# Reading the interface of a minibinder, mutation by mutation

The target was a DUF6194 domain-containing protein from Actinomycetes.

Target sequence: MSMDRLLETIRAFDGVLELAPDEGSAFPEIAWGDHFFYYSPSGQVPAREQPYATIVTKNYPGDALCDLDHPDRWRLNIHVGTNAFLELTGESSRALTTPWDYAAADVVLPHPVYRAQGWVSIVNPGRRTHVLATDLLRQAHEDARRRADRRSATEQPVVDTGQDGT

Starting binder: GGSPYWFVKDGNVFYLLDSVKGEKFNSPQEIVEYLEEVAKKDRKKFKEFLEAFEEFVEMAEKGEGVEASEETLKELKEALKKLKKLL

Here is the predicted structure of the unmutated complex.
């Protein structure tokens, strides 16, 4: 699966917002060419809300085990939560015992740094993982939507005001 | 992983970025509130994020790739001072 095909899929999600720093933008150069996905139908990056998924195209400091400093390698990161993490990896997100091959492509990996927060990674999703990746992305998007709905309900408690009649 | 990146867009909108972070803050006070919450839940992450924030404030003071008004820089310095008390 090409990155462009995956991006088209994510961009079709209702209420998705993509932060994609361009070359020469005000964002740090390390983030240029990367993609950050939020649920935000307003079109504004939500304050204090993490992306539910990201695509990165190079190694980050302290996050180099997936060997992404190659022009054809990229990594999809998805917030799946601790329950789904266990189902996908066979391990608790807080206690890994398997010697994972973090450079392996087209397999579901614990996120090398953020696994304890329920993140998984897939380097270059392909024939084995592209259907699963799409399903996990849709679930992460819906989870983000539900969190946003709960925040809106909390921030704007129901006020008993008369409805305008005809 | 590693050290996250703090930056400011348009002089007054702040971001915390790494391979999974993309958090937006509309003021230095929102950064304080966020990092106070991090400090309560994960002291190791708090120290990492605060170290990166201190570097960001230092770059802003020097005018090295970080553009901030005098007022914004004052607020950032006050935020950093407040957060360092939680170490």
């Amino acid at each position: 699966m090409s990155m462009d095909r995956l991006l088209e899929t994510i961009r079709a999600f209702d209420g998705v917002l993509e932060l994609a720093p361009d070359e020469g933008s005000a964002f740090p150069e390390i983030a240029w060419g990367d993609h950050f996905f939020y649920y935000s139908p307003s079109g504004q990056v939500p304050a204090r809300e993490q992306p539910y998924a990201t695509i990165v195209t190079k190694n980050y400091p302290g996050d180099a085990l997936c060997d992404l400093d190659h022009p054809d390698r990229w990594r999809l990161n998805i917030h799946v939560g601790t329950n789904a993490f266990l189902e996908l990896t066979g391990e608790s997100s807080r206690a890994l015992t398997t010697p994972w091959d973090y450079a392996a492509a087209d397999v579901v990996l614990p996120h090398p740094v953020y696994r304890a927060q329920g993140w998984v990674s897939i380097v270059n999703p392909g024939r084995r993982t592209h259907v699963l990746a799409t399903d996990l992305l849709r679930q992460a998007h819906e989870d983000a939507r539900r969190r946003a709905d709960r925040r809106s309900a909390t921030e704007q408690p129901v006020v008993d005001t008369g409805q305008d009649g005809t | 992983g590693g050290s996250p990146y703090w930056f400011v867009k348009d002089g007054n909108v702040f971001y915390l970025l790494d391979s999974v972070k993309g958090e937006k803050f509309n003021s230095p006070q929102e950064i304080v509130e966020y990092l106070e919450e991090v400090a309560k839940k994960d002291r190791k992450k708090f120290k990492e994020f605060l170290e990166a924030f201190e570097e960001f404030v230092e770059m802003a003071e020097k005018g090295e790739g970080v553009e901030a008004s005098e007022e914004t820089l004052k607020e950032l310095k006050e935020a950093l001072k407040k957060l360092k008390k939680l170490l």

All structures and outcomes described here came from a structure prediction model, and none was measured.

## The third strand and the loop before it

Round 1 paired Glu23Asn, in the binder's third strand, with Tyr34Met, in its first helix. Predicted binding was reduced, so the starting design remained the reference, the best design so far and the base for further mutations. Glu23 had rested against target Gln50, while Tyr34 had only grazed target Arg48. The model could not place the variant with confidence, and neither mutation could be singled out.

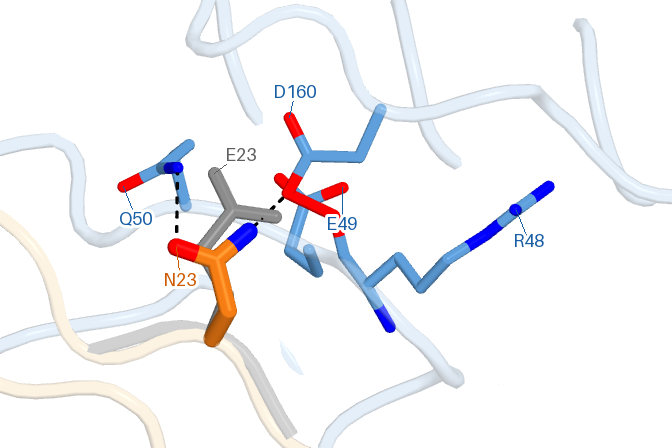
Glu23Asn, with the old side chain in gray, the new one in orange and target residues, including Arg48 and Gln50, in blue. Only one of the repeated predictions is pictured each time, with dashes for its possible hydrogen bonds; only those that persist from model to model count as bonds in the text.

Round 2 combined Ser19Gly, Glu23Gln and Lys24Gln, for a predicted loss. In the binder's loop, Ser19 had hydrogen-bonded to target Asp63 and His111. Along the strand, Glu23 had met target Gln50, and Lys24 target Val45 and Arg48. No reliable complex emerged. Glycine removes the hydroxyl and loosens a loop, which may have contributed.

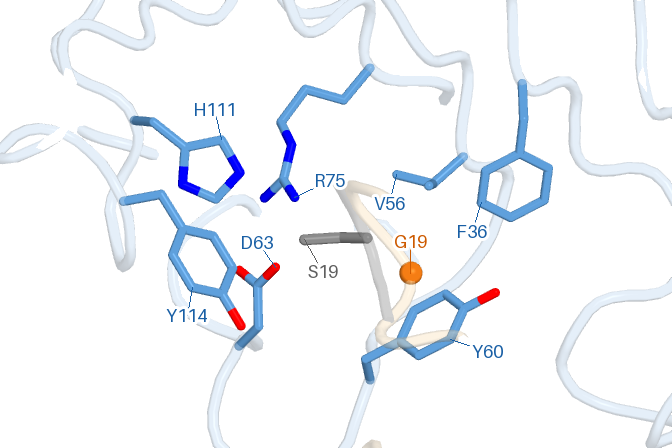
Ser19Gly beside target Tyr60, Asp63 and His111.

Round 3 tried Ser19Pro alone, and predicted binding was greatly reduced. Besides its side-chain bonds, Ser19 had made backbone hydrogen bonds to target Thr54 and Asn77. Proline has neither a hydroxyl nor a backbone NH, and its ring restricts the chain, so it probably suited this polar site poorly. The variant's placement was uncertain.

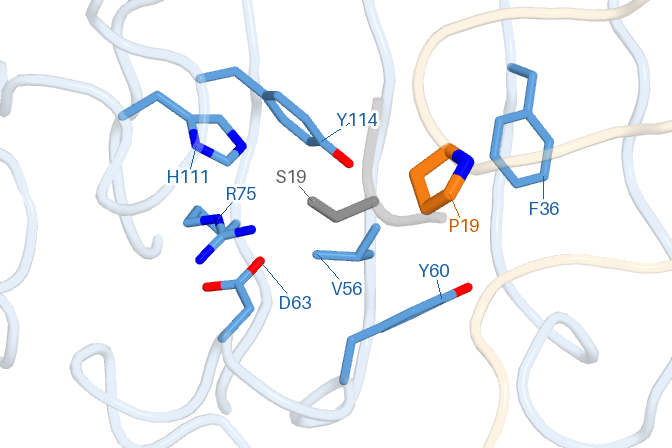
Ser19Pro near target Tyr60, Asp63 and His111.

In round 4, Gly22Ala in the third strand was predicted to be helpful. Alanine kept glycine's backbone hydrogen bond to target Tyr38 and added packing against target Phe36, while binder Glu23 moved from target Gln50 to Arg48. The methyl group plausibly filled a small hydrophobic space and steadied the strand. This variant became the reference.

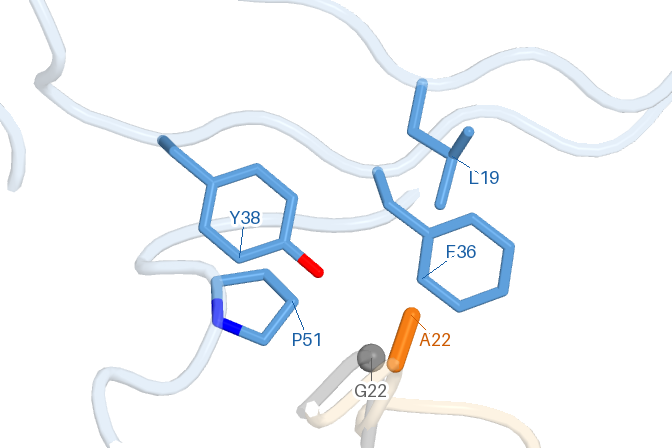
Gly22Ala with target Leu19, Phe36, Tyr38 and Pro51.

## The first two strands and the first helix

Round 5 made Trp6Phe in the binder's first strand, with a large predicted loss. Trp6 had lain against target Pro28, Ile30, Tyr60 and Pro61, and the variant had no dependable docking. Aromatic faces pack well on proline rings, but phenylalanine's single ring may have been too small to span this patch.

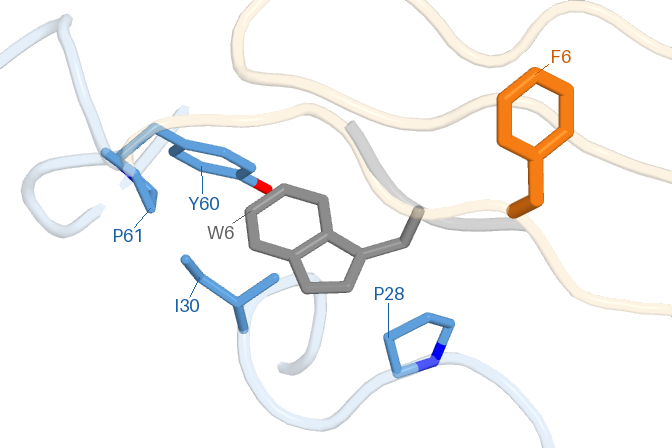
Trp6Phe among target Pro28, Ile30, Tyr60 and Pro61.

Round 6 brought together Trp6Ala, Tyr15Ile and Lys24Val. The design was far less likely to bind, by the model. Trp6 had covered the target's proline patch, Tyr15 in the second strand had touched target Phe27, and Lys24 had packed and hydrogen-bonded at target Val45. Losing both aromatic side chains was a plausible cause, though the effects could not be separated and the new contacts were unresolved.

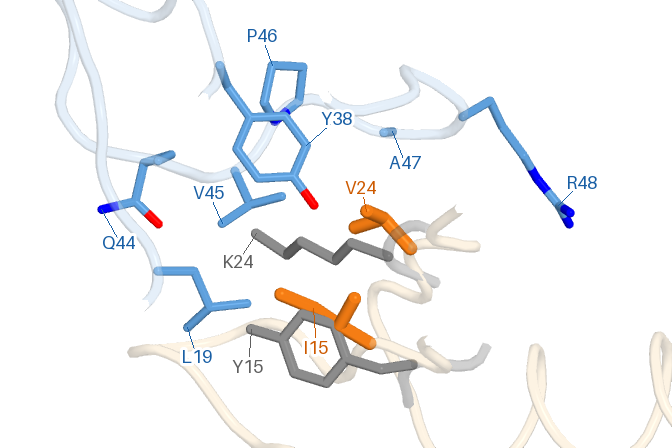
Lys24Val and Tyr15Ile near target Leu19, Val45 and Arg48.

Tyr15Ser and Glu23Trp, in round 7, were expected to hurt badly. Serine removed the ring that had met target Phe27, and tryptophan put a bulky neutral group where glutamate had lain beside the positive target Arg48. Either could have been responsible, and the model settled on no clear arrangement.

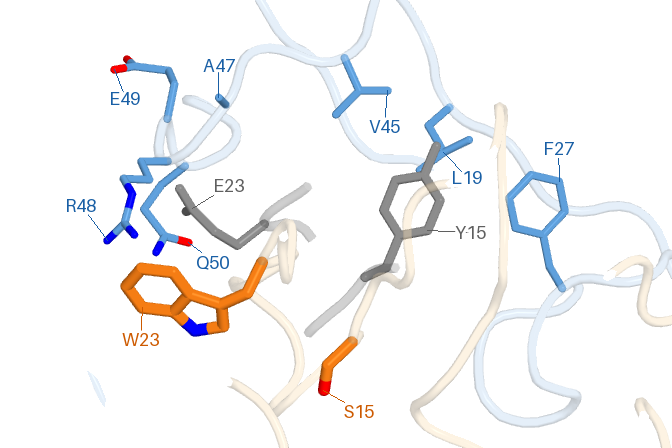
Glu23Trp and Tyr15Ser with target Phe27, Arg48 and Gln50.

Round 8 placed Glu30Lys in the binder's first helix, and predicted binding was reduced. Glu30 had only brushed target Ala47 and Arg48, and lysine found no lasting partner. Binder Tyr15 also lost its contact with target Phe27. Because charges act at a distance, a positive side chain near that arginine may have been unfavorable even without touching it.

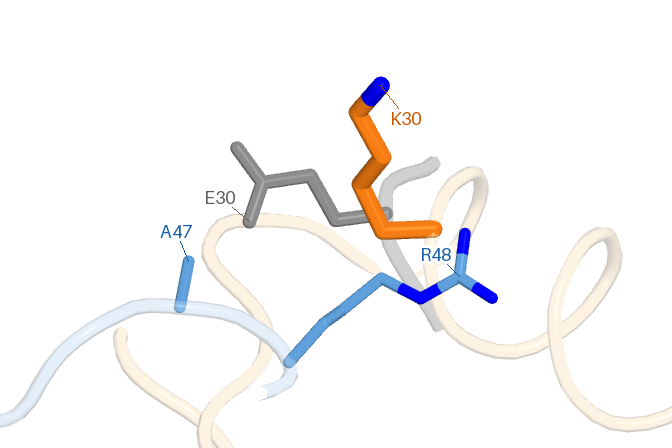
Glu30Lys near target Ala47 and Arg48.

Round 9 tested Tyr15Glu, which was predicted to be very harmful. The tyrosine had leaned on target Phe27, and the variant could not be positioned reliably. A carboxylate is costly to bury against a nonpolar ring, so this single mutation suggested a need for aromatic packing, consistent with rounds 6 and 7.

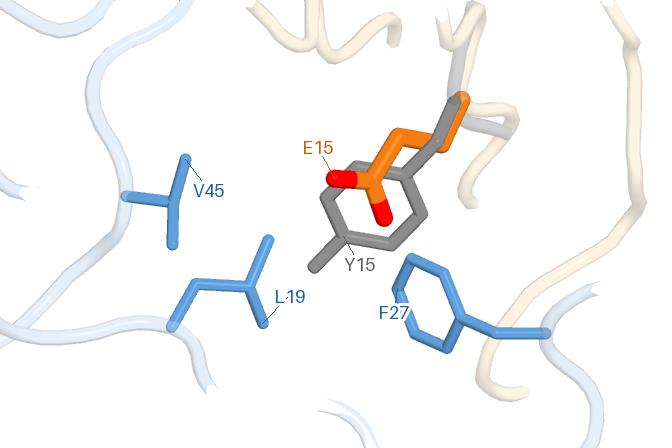
Tyr15Glu, with the variant laid onto the earlier design's pose, beside target Leu19, Phe27 and Val45.

## Around target Gln50, and the binder's N-terminus

Round 10 joined Lys21Arg in the loop with Glu23Gln, and predicted binding improved. Arg21 kept lysine's packing against target Gln50 and added a hydrogen bond to the backbone of target Thr161. Gln23 stayed against target Arg48 and gained hydrogen bonds to its backbone and to target Gln50. An amide can donate hydrogen bonds as well as accept them, which may have helped, although neither mutation was tested alone. Both were carried forward.

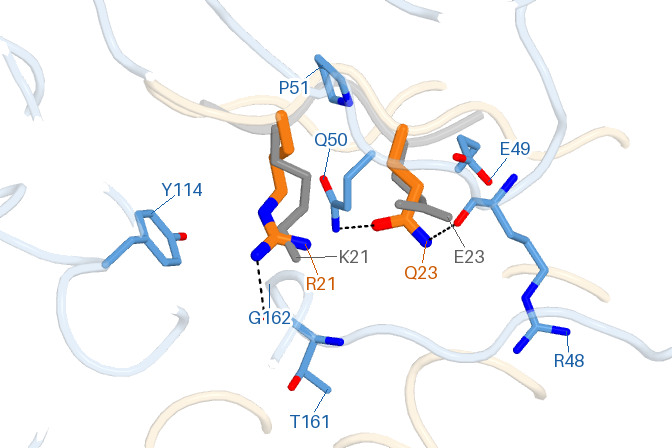
Lys21Arg and Glu23Gln with target Arg48, Gln50 and Thr161.

Round 11 paired Tyr5Phe with Ala22Gly and produced a large predicted loss. Either ring at binder position 5 only skimmed target Tyr114. Gly22 made backbone hydrogen bonds to target Tyr38 and Gln50 but gave up the packing on Phe36, and binder Leu17 came away from target Pro28 and Ala31. Given round 4, the missing methyl group was the likelier cause.

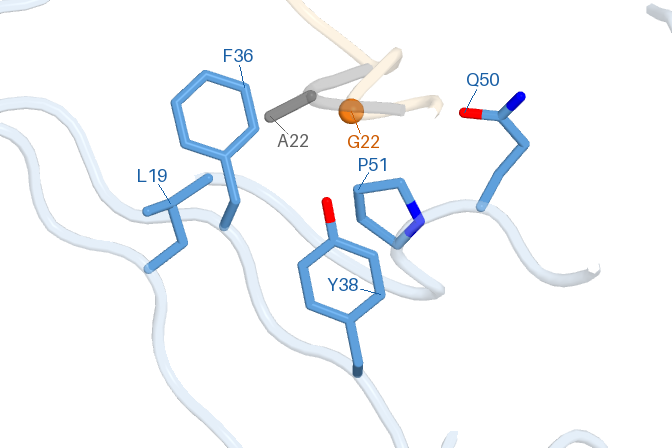
Ala22Gly beside target Phe36, Tyr38 and Gln50.

In round 12, Gly2Asn near the N-terminus and Val32Leu in the first helix left the design less likely to bind, by the model. Neither position held a stable target contact before or after. Binder Leu17 lost target Ala31, and binder Gln23 lost its bond to the backbone of target Arg48, but the contacts offered no direct explanation.

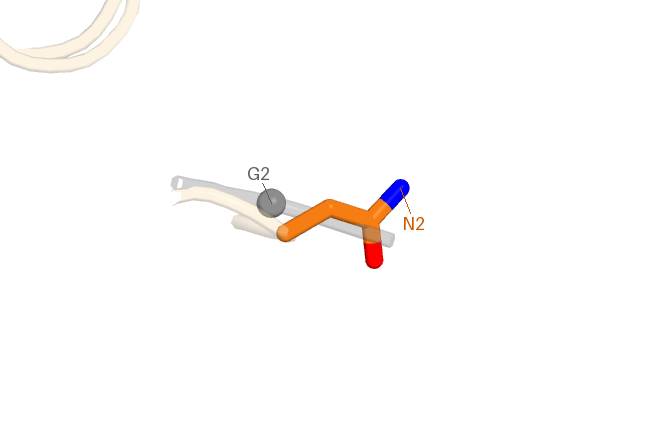
Gly2Asn, with no target residue close enough to be drawn.

Round 13 combined Gly2Asn, Val13Lys and Ser19Pro. Predicted binding was sharply reduced. Binder positions 2 and 13, the latter in the second strand, had no persistent partner in either design. Pro19 sat against target Tyr60 and Asp63 but lacked serine's hydrogen bonds to target Thr54 and Asp63. Together with round 3, this pointed to proline without clearing the other mutations.

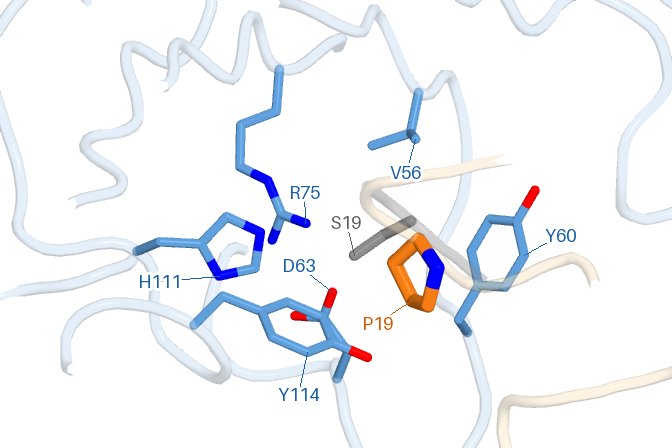
Ser19Pro with target Val56, Tyr60 and Asp63.

## The surfaces around target Phe36 and Trp119

Round 14 introduced Ala22Met, and predicted binding was essentially unchanged. Alanine had packed only against target Phe36, whereas methionine also reached target Leu19, Phe27, Tyr38 and Pro51. Meanwhile, binder Leu17 lost target Ala31 and Phe36, and binder Gln23 lost its bond to target Arg48. The longer side chain may simply have gained contacts at its neighbors' expense. The reference kept Ala22.

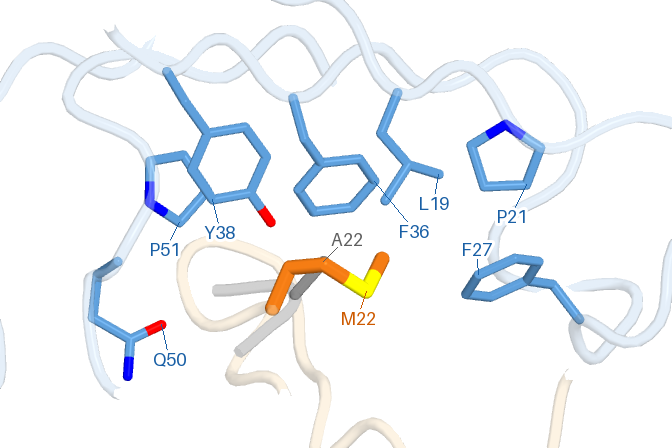
Ala22Met among target Leu19, Phe27, Phe36, Tyr38 and Pro51.

Round 15 made Val20Leu, Ala22Leu and Lys24Arg, for a predicted gain. In the loop, Leu20 kept valine's contacts with target His111, Tyr114 and Trp119 but dropped Asn77. Leu22 extended beyond target Phe36 to Leu19 and Phe27, a nonpolar cluster that should suit leucine, and added a backbone hydrogen bond to target Gln50. Arg24 remained against target Val45 and bonded to its backbone, while lysine's backbone bond to target Arg48 disappeared. All three entered the reference, their separate contributions unknown.

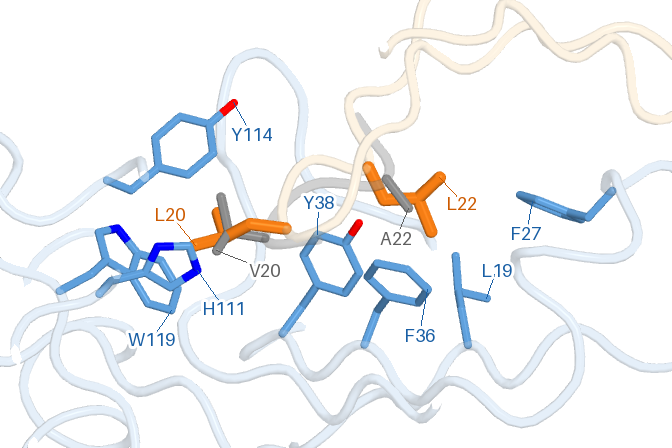
Ala22Leu and Val20Leu with target Phe27, Phe36, Tyr114 and Trp119.

Round 16 applied Leu20Val, Leu22Ala and Glu48Gln, a set expected to hurt. Val20 regained target Asn77, but Ala22 no longer reached target Leu19 or Phe27, and binder Arg21 lost a hydrogen bond to target Tyr114. Binder position 48, in the second helix, had no steady partner either way. The smaller side chains probably filled the interface less well.

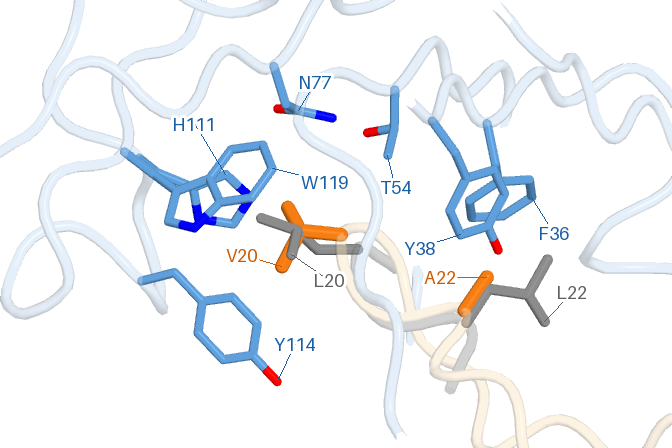
Leu22Ala and Leu20Val near target Phe36, Asn77, Tyr114 and Trp119.

Round 17 isolated Leu20Val, and the predicted loss was large. Valine touched all of leucine's target partners plus Asn77, yet binder Arg21 again lost its bond to target Tyr114, and binder Ser19 stopped packing against target Asp63. Leucine's extra reach may have positioned the loop better. The penalty exceeded that of round 16, suggesting that valine was more tolerable alongside Ala22 than Leu22, although Glu48Gln clouded the comparison.

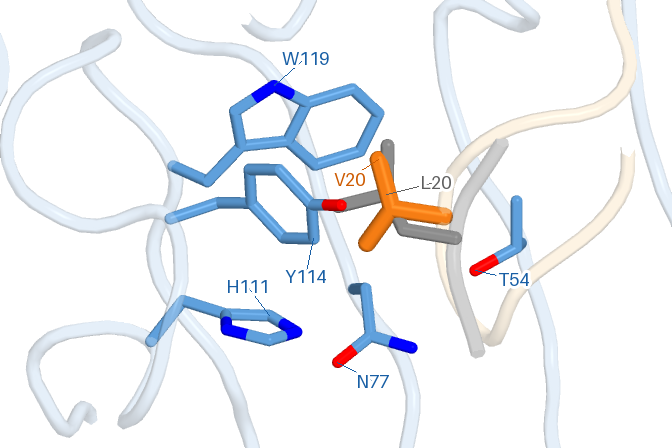
Leu20Val beside target Asn77, His111, Tyr114 and Trp119.

## The patch around target Pro28 and Pro61

Round 18 tried Trp6Phe on the current reference, and predicted binding was greatly reduced. Phenylalanine kept none of tryptophan's contacts with target Pro28, Ile30, Tyr60 and Pro61. The binder shifted, bringing its Phe7 and Lys9 onto target Phe27 while its Pro4 and Val8 lost their partners. The larger ring seemed to hold the first strand in place.

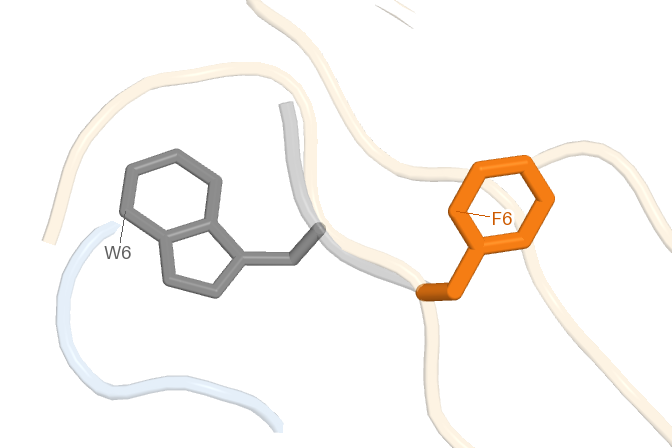
Trp6Phe, with the old binder laid onto the new pose and no target residue close enough to be drawn.

## What the target wants from a binder

The best design came from round 15, with predicted binding much improved over the start. It carried Val20Leu, Lys21Arg, Gly22Leu, Glu23Gln and Lys24Arg, and its interface was modelled with confidence.

Final binder: GGSPYWFVKDGNVFYLLDSLRLQRFNSPQEIVEYLEEVAKKDRKKFKEFLEAFEEFVEMAEKGEGVEASEETLKELKEALKKLKKLL

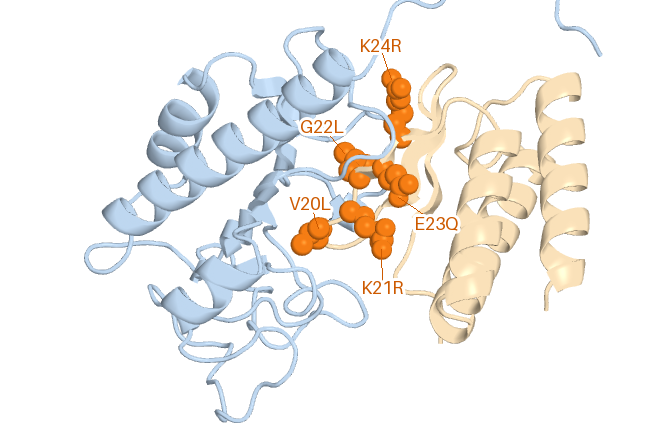
The whole final complex, with the target in pale blue, the binder in pale orange and side chains that differ from the start as orange spheres.

The predictions favored tryptophan at binder position 6, across target Pro28, Ile30, Tyr60 and Pro61, and tyrosine at 15, against target Phe27. In the loop, they favored serine at 19, hydrogen-bonded to target Asp63, and leucine at 20, against target His111, Tyr114 and Trp119.

Binder position 22 did best with a nonpolar side chain facing target Phe36. Alanine beat glycine, methionine added nothing further, and leucine succeeded as part of a combination. Long polar side chains completed the interface, with Arg21, Gln23 and Arg24 hydrogen-bonding to target Tyr114, Gln50 and the Val45 backbone, respectively, though each was supported only in combination.

The model argued against shrinking Trp6 or Leu20, replacing the Tyr15 ring, and placing proline at 19, glycine at 22 or lysine at 30, near target Arg48. Added contacts alone did not guarantee better predicted binding, so each mutation was best judged together with what its neighbors lost.